# A nanobody against a DUF4160 protein

The target was a DUF4160 domain-containing protein from a Chloroflexota bacterium. Its site combined a strand near the N-terminus with one face of a helix near the C-terminus.

Target sequence: MPVVLRTRGYVFRFRAIDRSEPPHVHVNGNGGSAKVWLRPVRVAQQRGYSGRRIEEIRRIVQAHSADFEAAWFSFFAR

Starting nanobody (VHH): QVQLQESGGGLVQPGGSLRLSCAASGRTSSIHTMGWFRQAPGKGREFVASISWIIGRTDYTDSVKGRFTISRDNAKNTMYLQMNNLKPEDTATYYCARVDLIGLYRRESEYDHWGQGTQVTVSS

In silico complex, binder last:
């Protein structure tokens, strides 16, 4: 599972088993976990994060959304 | 693991141009960011430019905007820095750097892999 981004105590990664799903990223760190869709950016399931943390995560993913999408399709191309 | 090798440095007069190359070898991934840093004698290593490899988005320190252009060639796994209108203040050892993450980064601590450096000297 490649780590794609590390910032602000969060780690963002893809999981190989998610190939058939719509583009998304898994987040861990700062005491919680989340799944974030990329088309459009929207926080899905999460555990252990406050609303402030969720909004921070959403903003981080939105700010890198072009890179995240390109990385997703590059990773799953093979 | 990735190995980075800079080339293209040299001695040039003020107003001149140089093109630096950073060839990457070993295990490569499309998910990465590369950058150029420089270090003048007696000073810390400072950010020059970076490129997000997969989409080609770039960032530059203010003092080089309009004079330096960062680029990449995916087929050769090589990053370039075209340096135009060189000034004595640009004299430094230039290092290429890489991290296997998306994004653009200005701090040296954010990069995991470094080349050995190439010297650029701008003097009359």
């Amino acid at each position: 599972m490649p780590v794609v981004l590390r910032t602000r105590g969060y780690v963002f990664r893809f999981r190989a088993i998610d190939r058939s799903e719509p583009p998304h990223v898994h987040v861990n760190g700062n005491g919680g976990s989340a799944k974030v869709w990329l088309r459009p950016v929207r926080v899905a399931q999460q555990r252990g994060y406050s609303g402030r943390r969720i909004e921070e995560i959403r903003r981080i993913v939105q700010a890198h959304s072009a890179d995240f999408e390109a990385a997703w399709f590059s990773f799953f191309a093979r | 693991q990735v190995q980075l090798q800079e080339s293209g440095g040299g001695l040039v007069q003020p107003g001149g141009s140089l093109r630096l190359s950073c060839a990457a070898s070993g295990r490569t991934s499309s998910i990465h960011t590369m950058g150029w840093f420089r270090q003048a004698p007696g000073k810390g290593r400072e950010f020059v430019a970076s490129i997000s490899w997969i989409i080609g988005r770039t960032d530059y320190t203010d003092s080089v905007k309009g004079r330096f252009t960062i680029s990449r060639d995916n087929a050769k796994n090589t990053m370039y820095l075209q340096m135009n209108n060189l000034k004595p203040e640009d004299t430094a050892t230039y290092y290429c750097a890489r991290v296997d993450l998306i994004g653009l980064y200005r701090r040296e601590s954010e990069y995991d892999h470094w080349g050995q450096g190439t010297q650029v000297t701008v003097s009359s």

All structures and binding outcomes here came from prediction, not measurement. Each step mutated the baseline, the best design at that point. Numbering is sequential along each chain rather than by an antibody scheme, and residues belong to the binder unless marked as the target's.

## CDR3 at the strand

Step 1. Introducing L101->Y left predicted affinity about unchanged. In CDR3, L101 had rested against target V3, V4 and L5. Tyrosine kept those contacts and reached target R6, adding packing and a hydrogen bond. The extra reach brought no evident benefit, and leucine stayed.

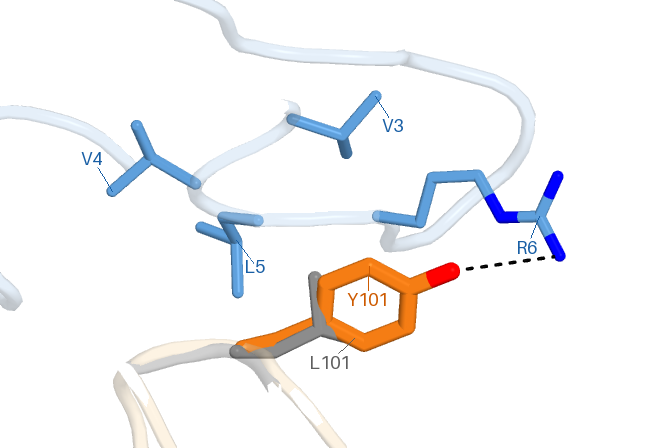
L101->Y beside target V3, V4, L5 and R6, with the old side chain gray, the new one orange and target residues blue. Each close-up shows one of several predicted models, with close polar atoms joined by dashes; the text counts only contacts that most of the models share.

## The loops across helix and strand

Step 2. Computed H32->L, I54->L, I55->V and S109->D vs. the baseline; outcome positive for binding. In CDR1, H32 had made no steady contact, whereas L32 met target V4 and F75, a hydrophobic pair suited to leucine. In CDR2, L54 kept target A70 and A71 and added S74, while V55 kept target D67 and added A66. Position 109 in CDR3 stayed out of contact.

Elsewhere, I102 gained target H64, I31 lost target A71, and the hydrogen bonds from S30 to target S74 and S52 to target D67 disappeared. Broader packing may have outweighed those losses, though no mutation could be credited alone. All four entered the baseline.

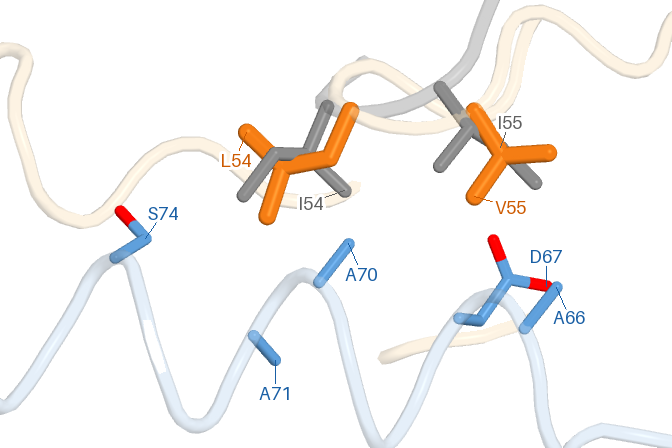
I54->L and I55->V beside target A66, D67, A70, A71 and S74.

Step 3. I102->S, placed in the baseline, seemed strongly unfavorable to predicted binding. This CDR3 isoleucine had bridged strand and helix, touching target V4, L5, H64, D67 and F68 while pairing backbone to backbone with target V4. Serine gave no reliable pose, probably because a small polar group could not replace that packing. I102 stayed.

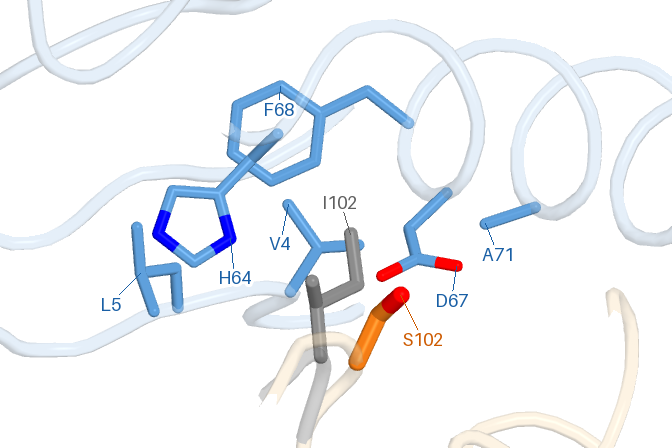
I102->S among target V4, L5, H64, D67, F68 and A71.

Step 4. Introducing V55->W sharply decreased predicted affinity. Valine had sat against target A66 and D67, and with tryptophan the binder could not be placed confidently. The indole may have been too large for so close an approach to the helix. V55 stayed.

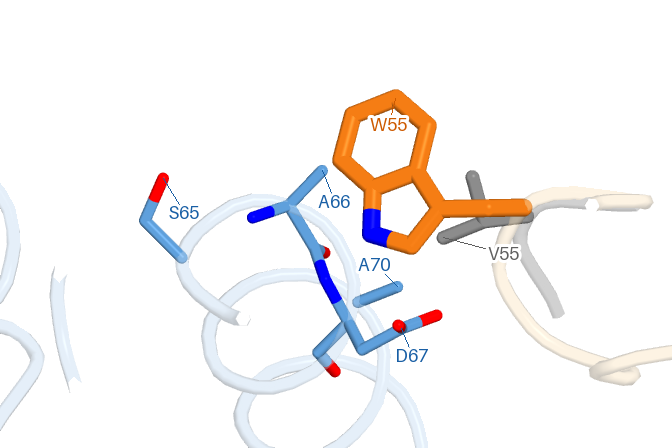
V55->W laid onto the earlier design's pose, near target S65, A66, D67 and A70.

Step 5. Computed I102->W vs. the baseline; outcome strongly negative for binding. Isoleucine's fit between strand and helix gave way to an uncertain pose, and the mutation was dropped. Together with serine, this suggested that the spot required a particular size and shape as well as hydrophobicity.

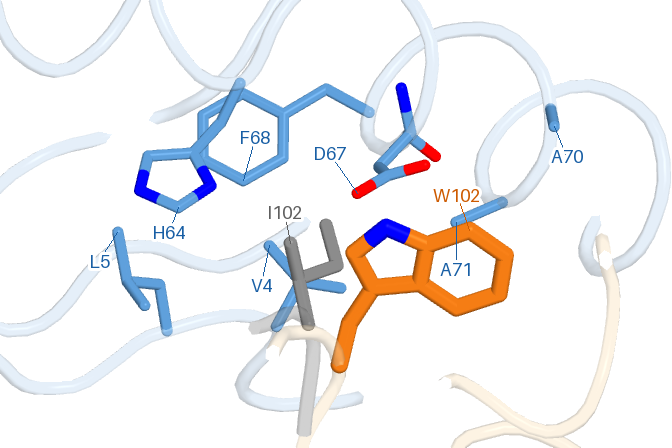
I102->W among target V4, L5, H64, D67 and F68.

Step 6. L32->P appeared highly unfavorable to modelled binding. Leucine had covered target V4 and F75, but proline yielded no dependable complex. Its ring reaches less far and restricts the backbone, either of which could have disturbed CDR1. L32 stayed.

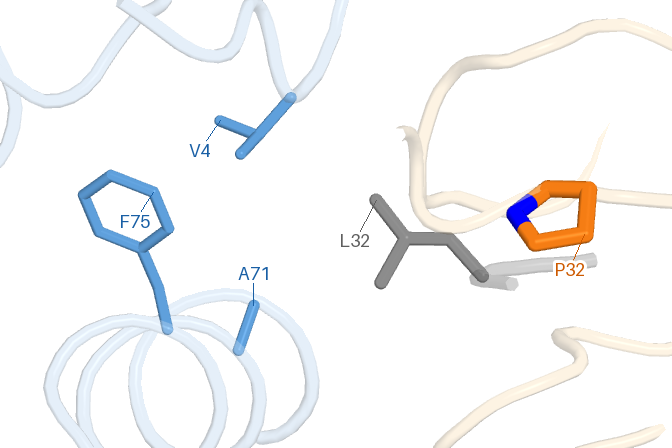
L32->P near target V4, A71 and F75.

Step 7. Introducing I31->L, V55->L, V99->A and D109->E greatly decreased predicted affinity. Of the original residues, only V55 had made steady contact, with target A66 and D67. A longer side chain there might have crowded the helix, or the other changes might have reshaped CDR1 and CDR3. Without a reliable pose the cause remained open, and the set was discarded.

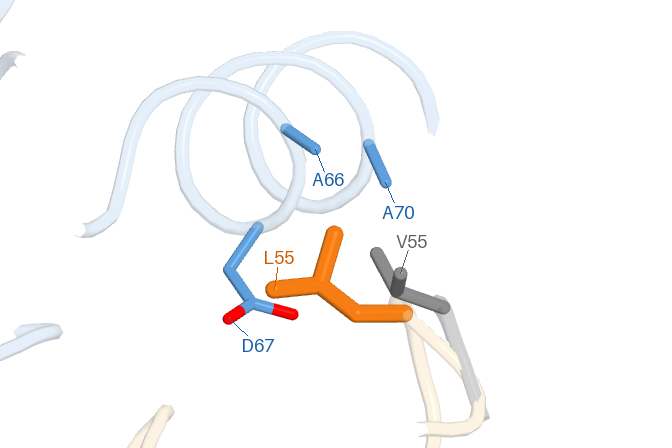
V55->L laid onto the earlier design's pose, near target A66, D67 and A70.

Step 8. Computed L54->P vs. the baseline; outcome negative for binding. Leucine had spanned target A70, A71 and S74, of which proline retained only A70. L32 also lost target V4, and L101 lost target L5. S30 regained its hydrogen bond to target S74 and I31 settled against target V4 and A71, apparently too little to make up for the lost packing. L54 stayed.

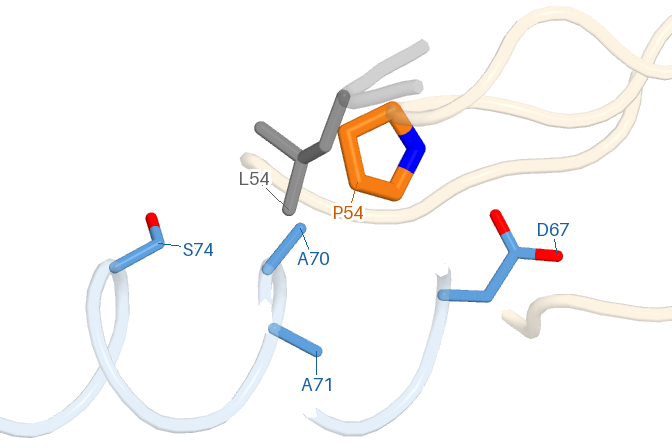
L54->P beside target D67, A70, A71 and S74.

Step 9. S29->L, L32->R, I102->A and Y105->E together seemed strongly unfavorable to predicted binding. The pose shifted. A102 kept the backbone bond to target V4 but packed only against target D67, and R32 lost leucine's hold on target V4 and F75. Position 29 in CDR1 lost its faint contact with target S74 and F75, while E105 in CDR3 only grazed target L5, R6 and T7.

The starting contacts of S30, I31 and S52 returned. Even so, those contacts and the backbone bond seemed unable to replace the missing hydrophobic packing. The baseline stood.

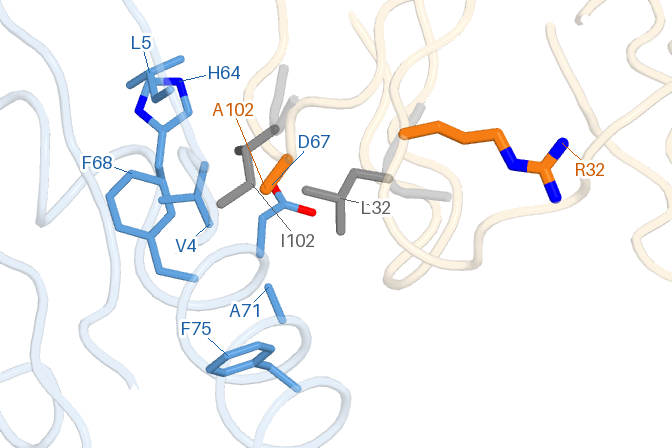
I102->A and L32->R near target V4, L5, H64, D67, F68 and F75.

## CDR1 behind the contact surface

Step 10. Introducing T33->G increased predicted affinity. Neither residue touched the target steadily, and L101 lost target L5, so the contacts offered no clear explanation. Glycine may have let the backbone beside L32 relax. G33 entered the baseline, in which L32 rested on target V4 and S29 made a backbone hydrogen bond to target R78.

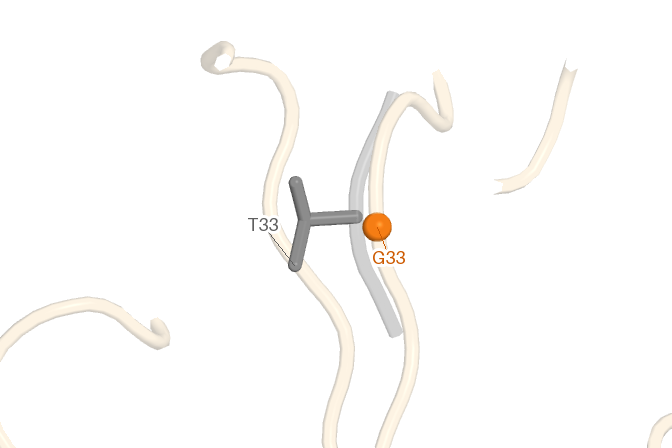
T33->G, with no target residue close enough to be drawn.

## The contact loops and their flanks

Step 11. Computed S29->E, L101->W, I102->N and L104->T vs. the baseline; outcome strongly negative for binding. S29 had bonded to target R78, L101 had covered target V3 and V4, and L104 had brushed target H64. No trustworthy pose emerged, and the set was dropped. A polar amide in the largely hydrophobic seat of I102 was a plausible cause, though not an isolated one.

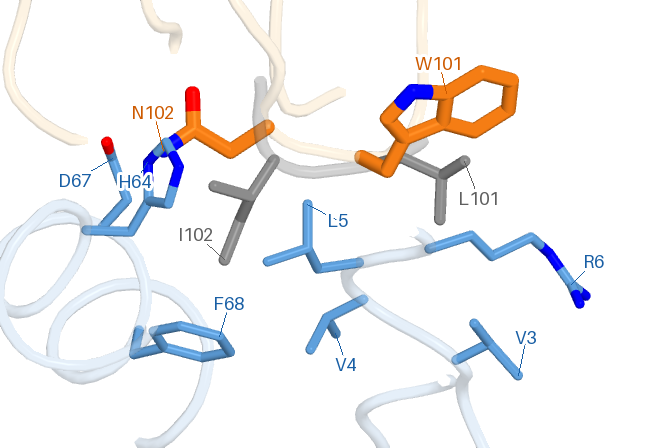
I102->N and L101->W laid onto the earlier design's pose, near target V3 to R6, H64, D67 and F68.

Step 12. S29->E, L54->W, I102->F and G103->H appeared highly unfavorable to modelled binding. Aromatic rings replaced L54 on the helix and I102 between helix and strand, while histidine added bulk where G103 had skimmed target H64. Crowding seemed likely, but the pose was too uncertain to locate it. None was kept.

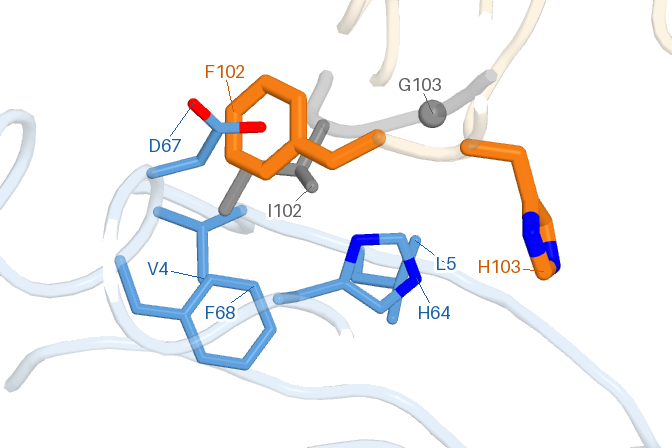
I102->F and G103->H near target V4, L5, H64, D67 and F68.

Step 13. Introducing V55->G sharply decreased predicted affinity. Glycine removed the side chain that had met target A66 and D67, possibly loosening CDR2 too, and left no reliable pose. Since tryptophan had also fared badly, the position seemed to need a compact side chain. V55 stayed.

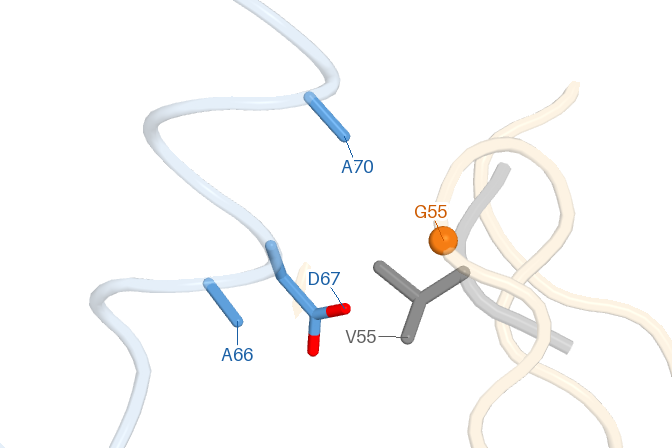
V55->G beside target A66, D67 and A70.

Step 14. Computed L32->F, L54->F, D100->E and L101->S vs. the baseline; outcome strongly negative for binding. Rigid rings replaced the leucines on target V4 and the helix, while serine shed the nonpolar bulk that had covered target V3 and V4. D100 in CDR3 had only grazed target V3. No convincing complex remained to separate these effects, and the baseline stood.

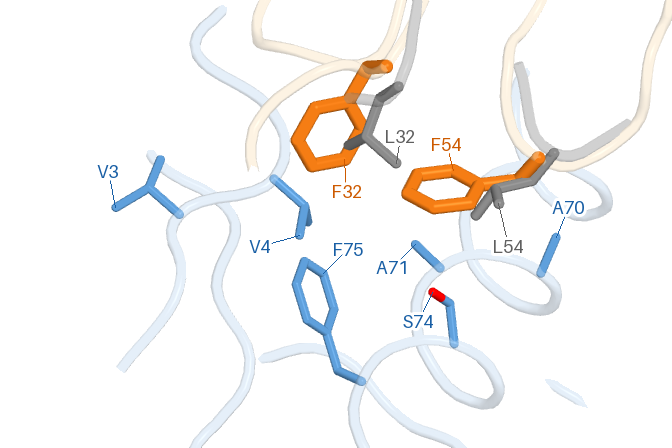
L54->F and L32->F near target V3, V4, A70, A71, S74 and F75.

Step 15. S29->E, R57->K, L101->I and I102->F seemed very unfavorable to predicted binding. R57 in CDR2 had formed a salt bridge with target D67. Lysine kept the charge but had less reach, and both CDR3 mutations changed the shapes facing the strand. Any of these, or the change at S29, could have caused the uncertain pose. The set was dropped.

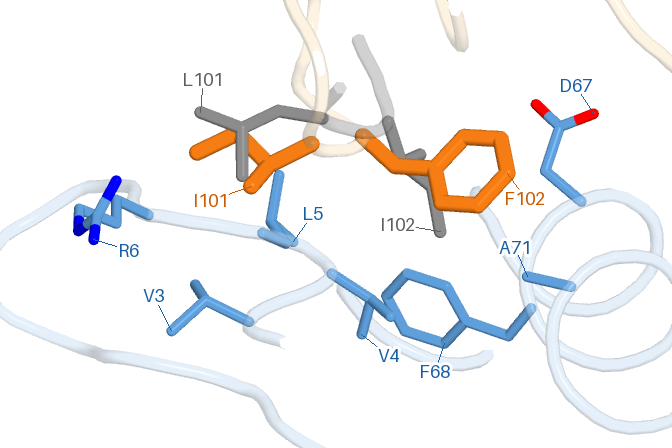
I102->F and L101->I near target V3 to R6, D67, F68 and A71.

Step 16. Introducing I31->F, V55->L, V99->A and L101->G greatly decreased predicted affinity. I31 and V99 had lacked steady contacts, but glycine removed the side chain lying on target V3 and V4, and leucine enlarged the one on target A66 and D67. As in step 7, which shared V55->L and V99->A, the binder had no dependable placement and nothing was kept.

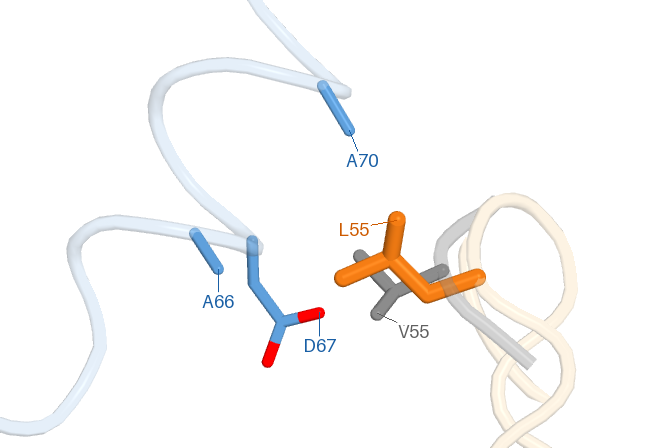
V55->L beside target A66, D67 and A70.

Step 17. Computed L32->F vs. the baseline; outcome strongly negative for binding. Leucine had touched target V4, whereas phenylalanine found no steady partner, suggesting that the flat ring could not fit the same space. The starting contacts of S30, I31 and S52 reappeared, again without compensating. L32 stayed.

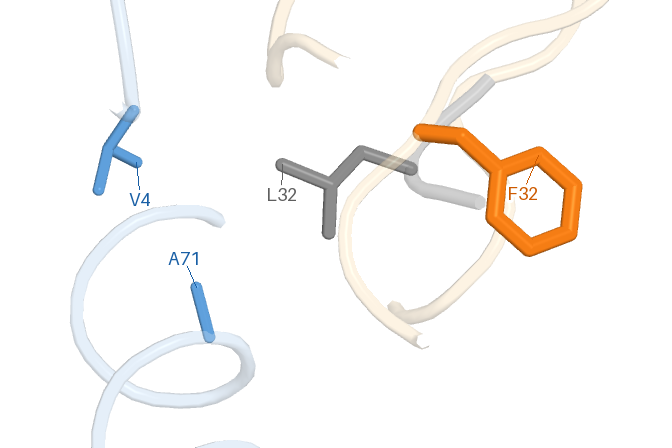
L32->F near target V4 and A71.

Step 18. L54->Y, R57->K, D100->G and L104->F appeared highly unfavorable to modelled binding. The CDR2 mutations altered both the residue lying along the helix and the salt-bridge partner of target D67. D100 and L104 had only skimmed target V3 and H64, respectively. The pose was unreliable and the cause unresolved, and the baseline stood.

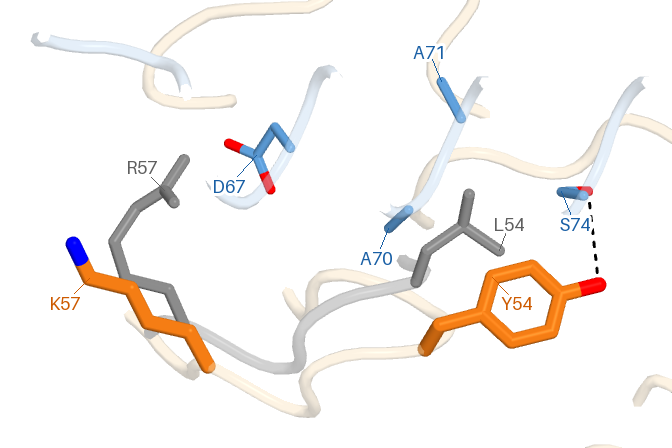
L54->Y and R57->K beside target D67, A70, A71 and S74.

## CDR3 away from the target

Step 19. Introducing D109->E left predicted affinity essentially unchanged. Neither acid made steady target contact, so an extra methylene with the same charge probably mattered little. D109 stayed.

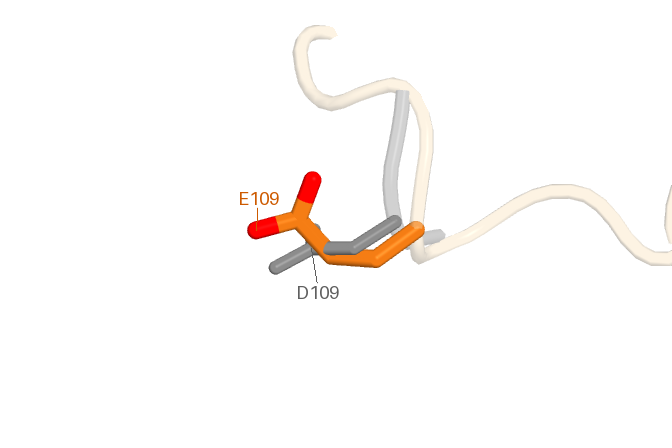
D109->E, with no target residue close enough to be drawn.

## The whole interface

The best design carried H32->L, T33->G, I54->L, I55->V and S109->D. It was predicted to bind far better than the start, with moderate confidence in the modelled interface.

Final sequence: QVQLQESGGGLVQPGGSLRLSCAASGRTSSILGMGWFRQAPGKGREFVASISWLVGRTDYTDSVKGRFTISRDNAKNTMYLQMNNLKPEDTATYYCARVDLIGLYRREDEYDHWGQGTQVTVSS

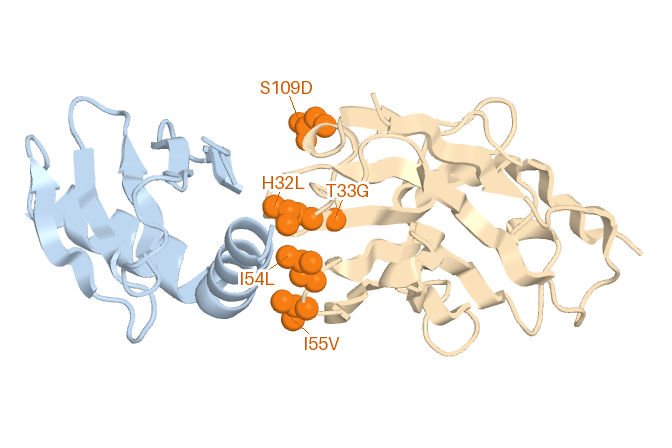
The final complex, with the target pale blue, the binder pale orange and side chains that differ from the start as orange spheres.

The predictions favored medium-sized aliphatic side chains across the target's strand and helix. I102 bridged the two and paired its backbone with target V4, flanked by L32 on target V4 and L101 on target V3 and V4. Tyrosine was also tolerated at 101. Along the helix, they favored L54 over target A70, A71 and S74, and a compact V55 against target A66 and D67. Glycine was preferred at 33 despite making no steady contact. The R57 salt bridge to target D67 and the S29 backbone bond to target R78 completed the interface, though neither position was mutated alone.

The predictions argued against serine or tryptophan at 102, proline or phenylalanine at 32, glycine or tryptophan at 55, and proline at 54. At these positions, a well-fitted nonpolar side chain appeared to count for more than added bulk.